The target, an EfeO-type cupredoxin-like domain-containing protein from unclassified Elusimicrobiota: MNKLWVFFAVLLTVNLANAADMEFTVVAIESEGAKFWIPGSLIVKKGSKVKINRVNAIKSEPNTHGYAIDEFGIKQVIARGEPKAVTFTADKTGLFAIYCHQHPKHIGGQLLVIDK

The starting design, a 78-residue minibinder: SFEEYLKLLEKLDEVRIISKVKEEDGELLAENEQSIPKEFLKFFFSAEFGENPKVEKTEDGKLRVTAPNGIEYIVEPQ

The predicted pose of the binder on its target:
Amino acid sequence: MNKLWVFFAVLLTVNLANAADMEFTVVAIESEGAKFWIPGSLIVKKGSKVKINRVNAIKSEPNTHGYAIDEFGIKQVIARGEPKAVTFTADKTGLFAIYCHQHPKHIGGQLLVIDK
Amino acid sequence: SFEEYLKLLEKLDEVRIISKVKEEDGELLAENEQSIPKEFLKFFFSAEFGENPKVEKTEDGKLRVTAPNGIEYIVEPQ
């Protein structure tokens, strides 16, 4: 009985340290022959711990689409039906491209990091 | 007009924007909330909605914005 209390306290400490400040879900979709990551524009506060969940809902070929933000070391391939998450700290202000590194015609977006 | 709505929204310190992405059968794939400071509203609308989006006022006083690519956004004034 008393050993469960020690385990519980450790878990609470870890959870508080790992919470994301901002969380988004972006979806790859196809509309009128064009492919997009939606929403394309993400606005975050400098210093925020940001989590981005990526869902590929495009039904046409190819089965995979890229999601990259070079300035934050984000570069992942997202297969249809296999969502992925990434967490990073937005530690510099600016406007940073979000793009598909697999397909130049896949319309990405931008990450805007602002000083509040 | 859209420009008139933008002028009214820019009088607020920030605007809450809900984006919803749905499948053709109506299943919700994603919902995001962003609180956009007034200084960045023109940037956000230009980037996400493009030129001359279709704007409709909903029955509950929100705005439904349809981008030229057909994607719909719900804008909630705060």
């Amino acid at each position: 009985m008393n050993k469960l209390w020690v385990f519980f306290a450790v878990l609470l400490t870890v959870n508080l340290a790992n919470a994301a400040d901002m969380e988004f879900t972006v979806v790859a979709i196809e509309s009128e022959g064009a492919k997009f990551w939606i929403p394309g524009s993400l606005i975050v506060k400098k210093g925020s711990k940001v989590k981005i969940n990526r869902v590929n809902a495009i039904k046409s070929e190819p089965n995979t689409h890229g999601y990259a933000i070079d300035e934050f070391g984000i570069k992942q391939v997202i297969a249809r039906g296999e969502p992925k998450a990434v967490t990073f700290t937005a530690d510099k202000t600016g406007l940073f491209a979000i793009y598909c590194h697999q397909h130049p015609k896949h319309i990405g977006g931008q990450l805007l990091v602002i000083d509040k | 007009s859209f420009e008139e709505y933008l002028k009214l929204l820019e009088k607020l310190d920030e605007v809450r924007i809900i984006s919803k992405v749905k499948e053709e059968d109506g299943e919700l794939l994603a919902e995001n909330e962003q609180s956009i400071p007034k200084e960045f509203l023109k940037f956000f609308f230009s980037a996400e909605f493009g030129e001359n989006p279709k704007v409709e006022k909903t029955e509950d006083g929100k705005l439904r914005v349809t981008a030229p690519n057909g994607i719909e956004y719900i804008v909630e004034p705060q």

The site lay across the target's strands and loops. Its hydrophobic residues included Phe24, Val27, Ile38, Ile43, Leu95, Leu112 and Ile114, while a loop running from Pro39 to Ser41 offered backbone groups and a hydroxyl for hydrogen bonding. The binder met this surface mainly with its second strand, its second helix and the loop between them.

Every structure and outcome here was computed, so all binding is predicted rather than measured.

## Design 1: positions 36 and 48

With p.Ile36Val and p.Glu48Ile, predicted binding was weaker than for the starting design, the initial running best. In the binder's second strand, Val36 kept isoleucine's contact with target Ile43. In its second helix, Glu48 had hydrogen-bonded to the backbone of target Gly40 and Ser41 and to the Ser41 side chain, whereas nonpolar Ile48 only grazed Ser41. Those bonds may have been lost without compensation.

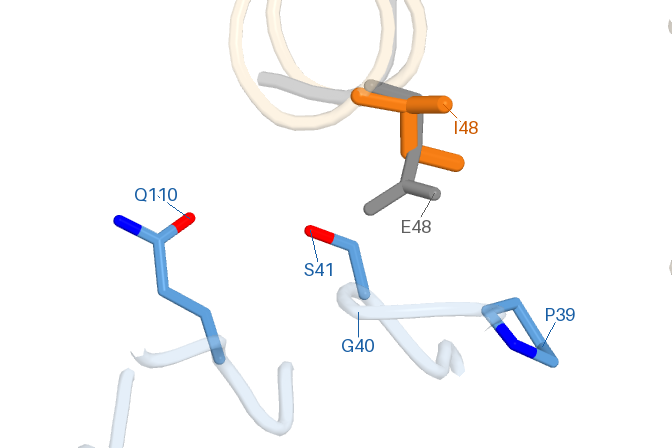
The p.Glu48Ile substitution near target Pro39, Gly40, Ser41 and Gln110, with the old side chain gray, the new one orange and target residues blue. These views use one predicted model apiece and draw its polar contacts as dashes; the discussion ignores those that don't recur across predictions.

## Design 2: positions 29 and 48

Combining p.Leu29Gln with p.Glu48Gln gave a much poorer predicted binder, with no reliable placement on the target. Binder Leu29 had rested against target Val27, a hydrophobic pairing that a polar amide might suit less well. Its effect could not be separated from removing the charge at binder position 48.

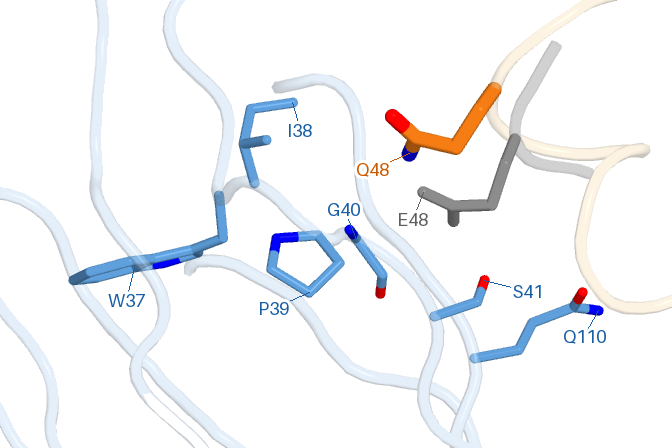
The p.Glu48Gln substitution with target Trp37 through Ser41 and Gln110.

## Design 3: positions 36 and 42

The pair p.Ile36Val and p.Lys42Arg strengthened predicted binding, and this became the running best. Binder Val36, a little smaller than isoleucine, still met target Ile43. Neither lysine nor arginine at helix position 42 held a lasting contact, so the contacts left the gain unexplained. It did suggest that valine had not been design 1's problem.

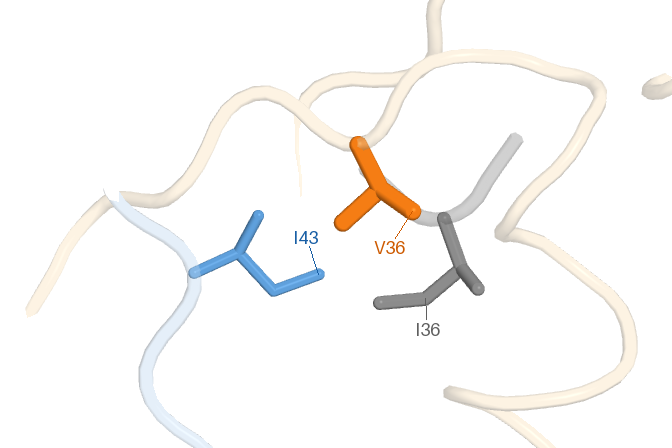
The p.Ile36Val substitution beside target Ile43.

## Design 4: positions 27 and 34

After p.Glu27Leu and p.Gln34Arg, predicted binding was far weaker. Binder loop position 27 stayed off the target. Strand residue Gln34 had lain against target Phe24 and hydrogen-bonded to the backbone of Ser41 and Ile43. Arg34 reached target Pro39 but lost the Ile43 bond, and binder Glu48 stopped packing against target Gly40. Glutamine's amide, both donor and acceptor, probably fitted this backbone better.

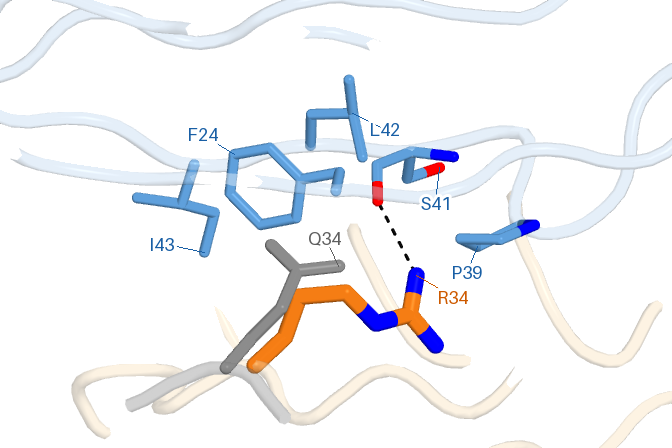
The p.Gln34Arg substitution among target Phe24, Pro39, Ser41, Leu42 and Ile43.

## Design 5: positions 27, 33 and 68

Together, p.Glu27Ala, p.Glu33Tyr and p.Pro68Asp made a better predicted binder, and all were carried into the running best. Binder loop positions 27 and 68 had no persistent contacts before or after, and Tyr33 only brushed target Phe24, as glutamate had. Binder Gln34 gained contact with target Leu42, hinting at an indirect effect that no single substitution could claim.

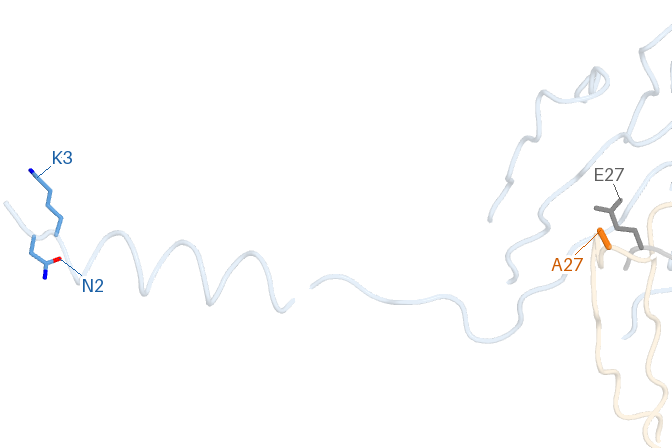
The p.Glu27Ala substitution with target Asn2 and Lys3.

## Design 6: positions 19 and 73

Predicted binding weakened with p.Ser19Gln and p.Tyr73Phe. In the binder's first strand, Gln19 settled against target Pro39, which serine had only skimmed. In its fifth strand, position 73 lost both its hydroxyl and a faint contact with target Ile38. Binder Glu48 also lost target Pro39, and binder Asn69 lost target Phe36, perhaps outweighing the added packing.

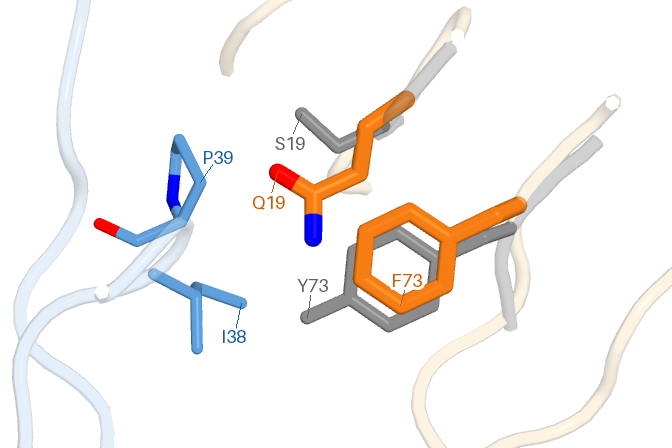
The p.Ser19Gln and p.Tyr73Phe substitutions near target Ile38 and Pro39.

## Design 7: positions 19, 33 and 48

Next came p.Ser19Arg, p.Tyr33Arg and p.Glu48Arg, and predicted binding was much weaker. No dependable bound arrangement emerged. Binder positions 19 and 33 had been marginal contacts, while Glu48 had hydrogen-bonded to the target's loop. So much added bulk and positive charge may have suited this largely uncharged surface poorly.

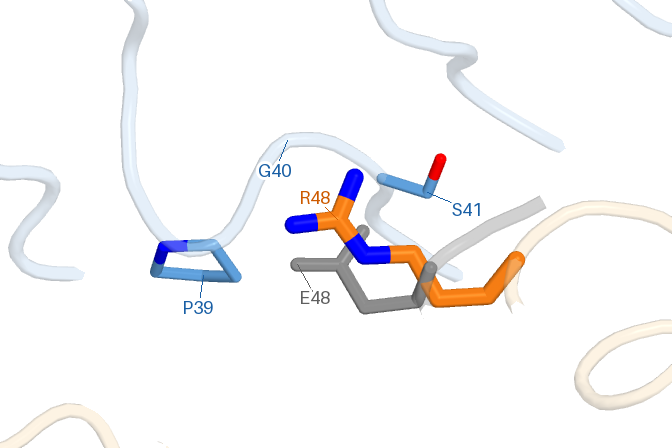
The p.Glu48Arg substitution beside target Pro39, Gly40 and Ser41.

## Design 8: positions 37 and 48

The design carrying p.Pro37Asp and p.Glu48Asp was a poorer predicted binder. Binder Asp48 preserved the hydrogen bonds to target Gly40 and Ser41, though it no longer reached Pro39, and binder Phe43 gained backbone bonds to target Ser41 and Gln110. However, binder Pro37 had leaned on target Ile114, and aspartate did not. Trading that nonpolar ring for a charge was a plausible cost.

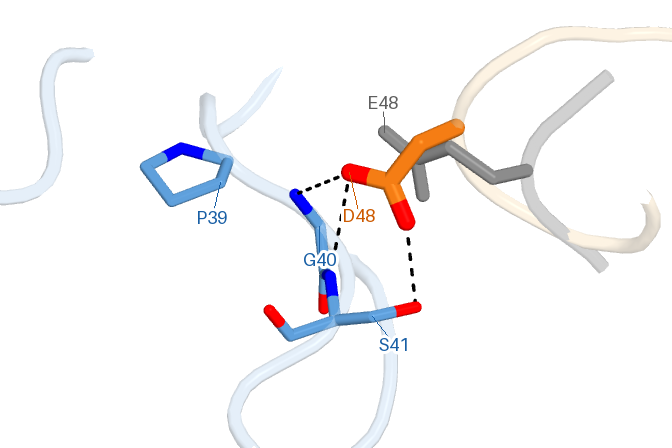
The p.Glu48Asp substitution with target Pro39, Gly40 and Ser41.

## Design 9: positions 23, 34 and 69

With p.Glu23Tyr, p.Gln34Val and p.Asn69Thr, predicted binding fell below the running best. Binder Tyr23 gave up glutamate's salt bridge to target Lys59. Binder Val34 touched target Ile43 but lost glutamine's hydrogen bonds and its contacts with Phe24 and Leu42. Binder Thr69 kept target Phe36 but lost a backbone bond to Ser31. New packing at target Thr25 and Val55 apparently did not repay these losses.

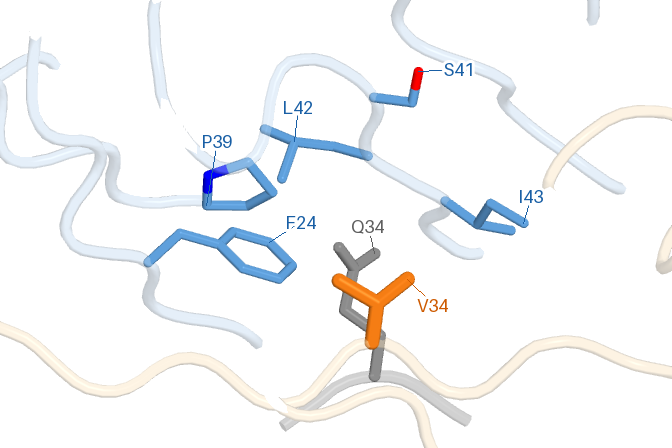
The p.Gln34Val substitution amid target Phe24, Pro39, Ser41, Leu42 and Ile43.

## Design 10: positions 19, 40 and 47

The substitutions p.Ser19Met, p.Phe40Val and p.Ala47His weakened predicted binding. Binder Met19 gained packing against target Ile38 and Pro39, and binder His47 against target Gln110. But the binder's loop residue Phe40 had spanned target Leu112 and Ile114, and valine reached only Leu112. Binder Leu29 and Val36 also lost their hydrophobic partners. This patch seemed to favor the larger side chain at position 40.

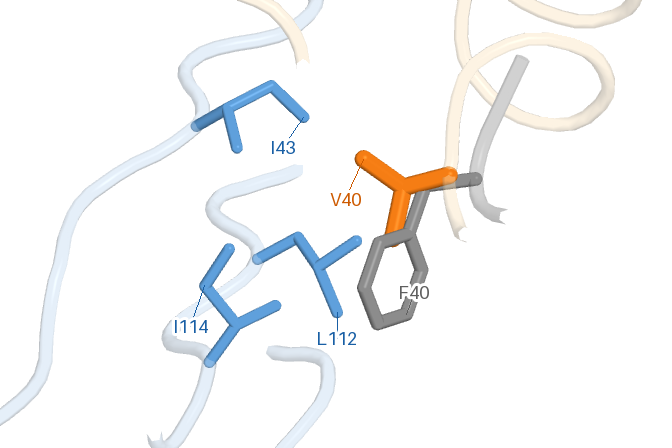
The p.Phe40Val substitution near target Ile43, Leu112 and Ile114.

## Design 11: positions 30, 33 and 44

A poorer predicted binder resulted from p.Ala30Gly, p.Tyr33Phe and p.Phe44Leu. Without alanine's methyl group, binder position 30 scarcely met target Thr25, and Phe33 lost a light touch on target Phe24. In the binder's helix, Leu44 retained target Ile43 but not Ser41, while neighboring Phe43 lost target Leu112. Each substitution removed atoms, so thinner packing was a likely explanation.

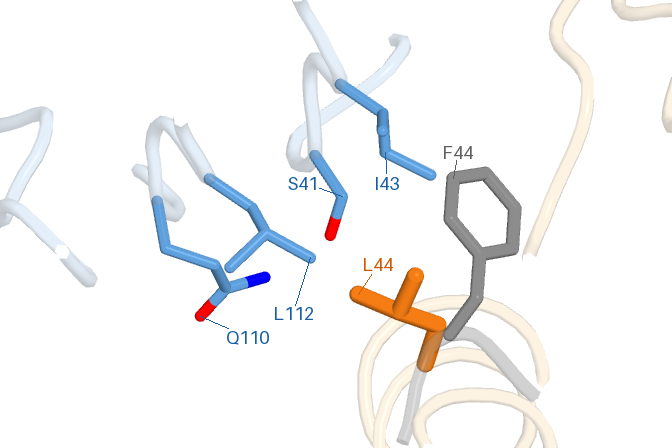
The p.Phe44Leu substitution with target Ser41, Ile43, Gln110 and Leu112.

## Design 12: positions 48 and 69

For p.Glu48His with p.Asn69Ala, predicted binding was weaker. Binder His48 kept none of glutamate's hold on the target's loop. Binder Ala69 met target Ile29 instead of Phe36 and lost the backbone bond to Ser31. Nearby contacts rearranged, with binder Phe43 gaining target Ser41 as Phe44 lost it, but this apparently did not compensate.

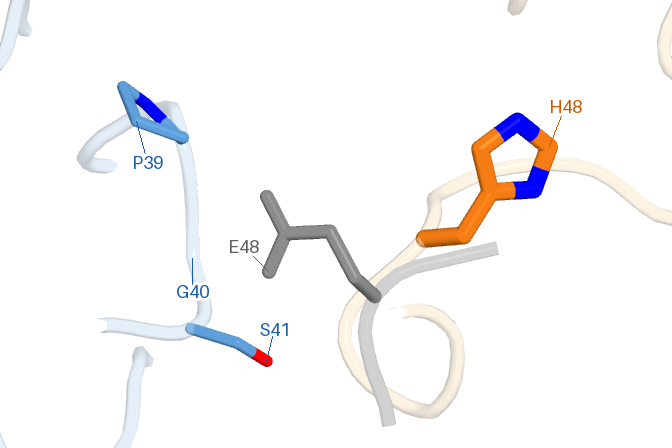
The p.Glu48His substitution near target Pro39, Gly40 and Ser41.

## Design 13: positions 44 and 48

Pairing p.Phe44Trp with p.Glu48Lys made predicted binding far weaker. The binder shifted on the target. Its Trp44 still met target Ser41 and Ile43, but Lys48 only skirted the loop where glutamate had hydrogen-bonded. The larger ring, the reversed charge or both could have driven the displacement.

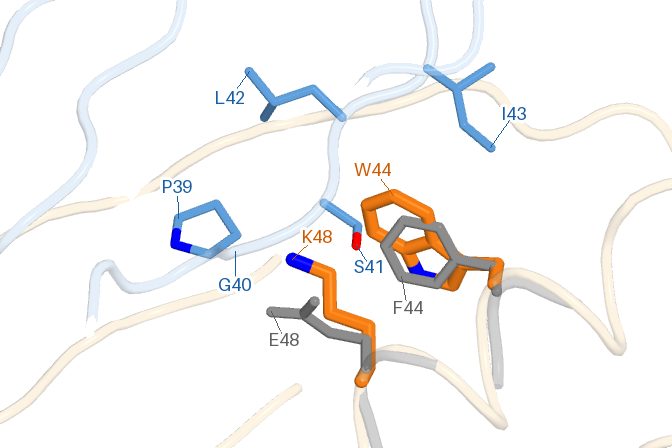
The p.Phe44Trp and p.Glu48Lys substitutions with target Pro39 through Ile43, the old binder laid onto the new pose.

## Design 14: positions 37 and 48

With p.Pro37Leu and p.Glu48Asp, the design was a far poorer predicted binder, and its position on the target was uncertain. It differed from design 8 only at binder position 37, where leucine thus fared worse than aspartate. Hydrophobicity alone seemed insufficient beside target Ile114; proline's compact shape or backbone restraint may have mattered.

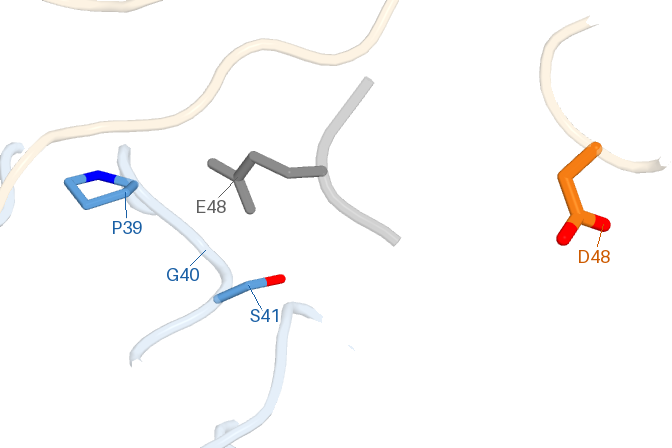
The p.Glu48Asp substitution near target Pro39, Gly40 and Ser41, with the variant laid onto the earlier design's pose.

## Design 15: positions 19 and 71

Predicted binding was essentially unchanged by p.Ser19Thr and p.Ile71Met, and the running best stayed. Binder Thr19 made fuller contact with target Pro39 than serine had. In the binder's fifth strand, Met71 covered target Ile29 and Ile38 just as isoleucine did, suggesting that this patch tolerated different nonpolar shapes.

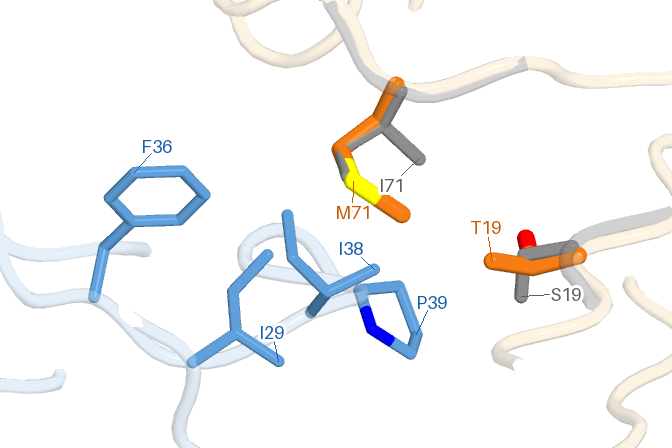
The p.Ser19Thr and p.Ile71Met substitutions with target Ile29, Phe36, Ile38 and Pro39.

## Design 16: positions 32 and 34

Introducing p.Asn32His and p.Gln34Ile left predicted binding much weaker, with no trustworthy model of the complex. Binder Asn32 had hydrogen-bonded to the backbone of target Thr25, and Gln34 to that of target Ser41 and Ile43. Replacing both amides probably cost the binder's second strand its alignment with the target.

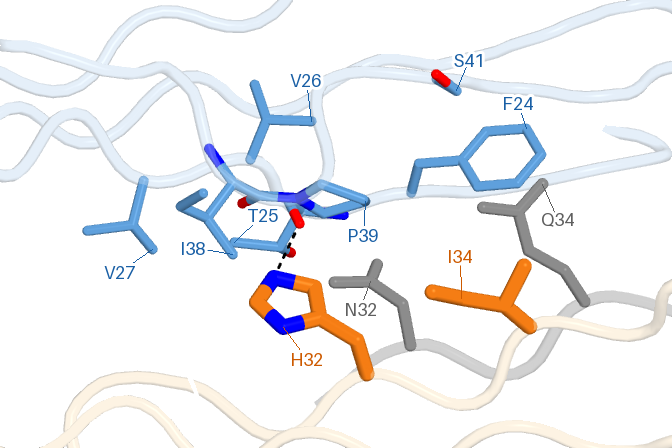
The p.Asn32His and p.Gln34Ile substitutions among target Phe24 through Val27, Ile38, Pro39 and Ser41.

## Design 17: positions 48 and 71

The combination of p.Glu48Asp and p.Ile71Val was about as good a predicted binder as the running best, and was not kept. Binder Asp48 maintained the loop hydrogen bonds, while the smaller Val71 held target Ile38 but lost Ile29. Aspartate's apparent tolerance here pointed to the replacement of binder Pro37 as the main liability in designs 8 and 14.

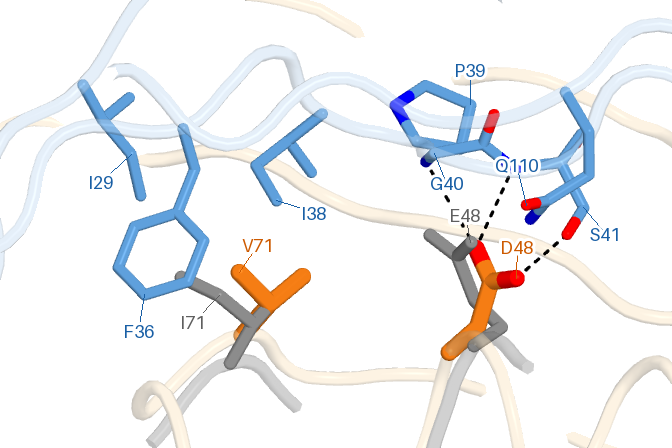
The p.Glu48Asp and p.Ile71Val substitutions with target Ile29, Phe36, Ile38 through Ser41 and Gln110.

## Design 18: positions 43 and 48

With p.Phe43Gln and p.Glu48Leu, predicted binding was stronger, making this the running best. Binder Gln43 kept phenylalanine's contacts with target Leu95 and Leu112 but lost Gln110. Binder Leu48 rested against target Ser41 without glutamate's hydrogen bonds. Meanwhile, binder Ser19, Gln34 and Phe44 gained packing against target Pro39, Ile43 and Leu42, respectively. Closer packing may have repaid the lost bonds, though neither substitution could be credited alone.

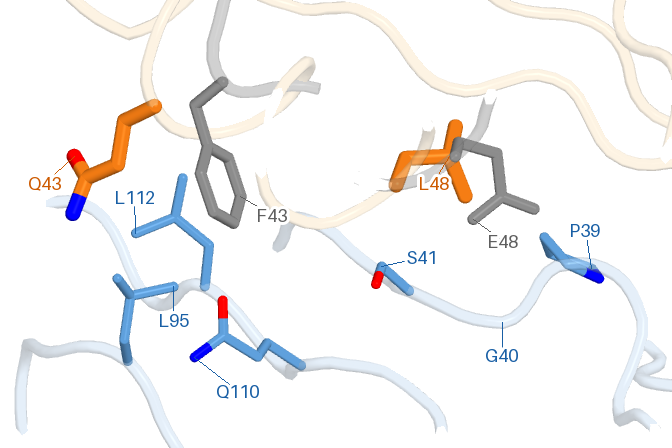
The p.Phe43Gln and p.Glu48Leu substitutions with target Pro39, Gly40, Ser41, Leu95, Gln110 and Leu112.

## What the predictions favored

Design 18 was the best overall, a far better predicted binder than the start, with a confidently modelled interface. It carried p.Glu27Ala, p.Glu33Tyr, p.Ile36Val, p.Lys42Arg, p.Phe43Gln, p.Glu48Leu and p.Pro68Asp.

Its sequence: SFEEYLKLLEKLDEVRIISKVKEEDGALLAENYQSVPKEFLRQFFSALFGENPKVEKTEDGKLRVTADNGIEYIVEPQ

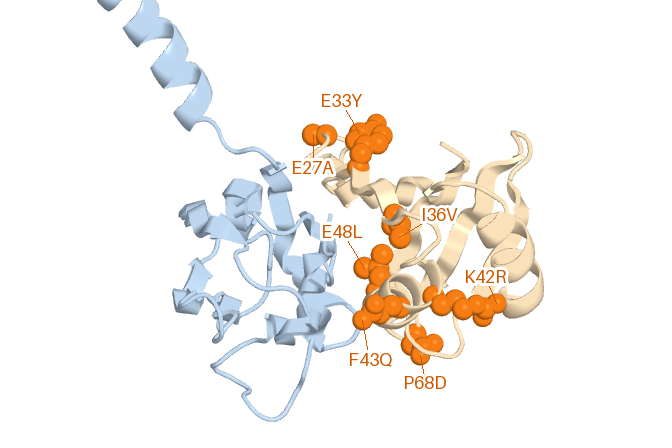
The whole final complex, target pale blue and binder pale orange, with side chains that differ from the start as orange spheres.

Because substitutions always came in groups, each positional preference remained an inference. The predictions favored amides on the binder's second strand, with Asn32 bonding to target Thr25 and especially Gln34 bonding to the backbone of target Ser41 and Ile43. Around these they favored nonpolar cover: binder Val21 and Leu29 on target Val27, Ala30 on Thr25, Val36 and Phe44 on Ile43, Pro37 on Ile114, and Phe40 across Leu112 and Ile114. Binder position 71 accepted several nonpolar side chains against target Ile38. The best design also retained binder Glu23's salt bridge to target Lys59, and its Tyr73 hydrogen-bonded to the backbone of target Gly40.

Facing the target's loop, binder position 48 could be a hydrogen-bonding glutamate or aspartate, or a leucine when paired with Gln43. Designs with isoleucine, glutamine, histidine, lysine or arginine there all had weaker predicted binding. The predictions also argued against replacing binder Gln34 or Pro37, shrinking Phe40 or Phe44, and adding positive charge beside target Pro39 to Ser41.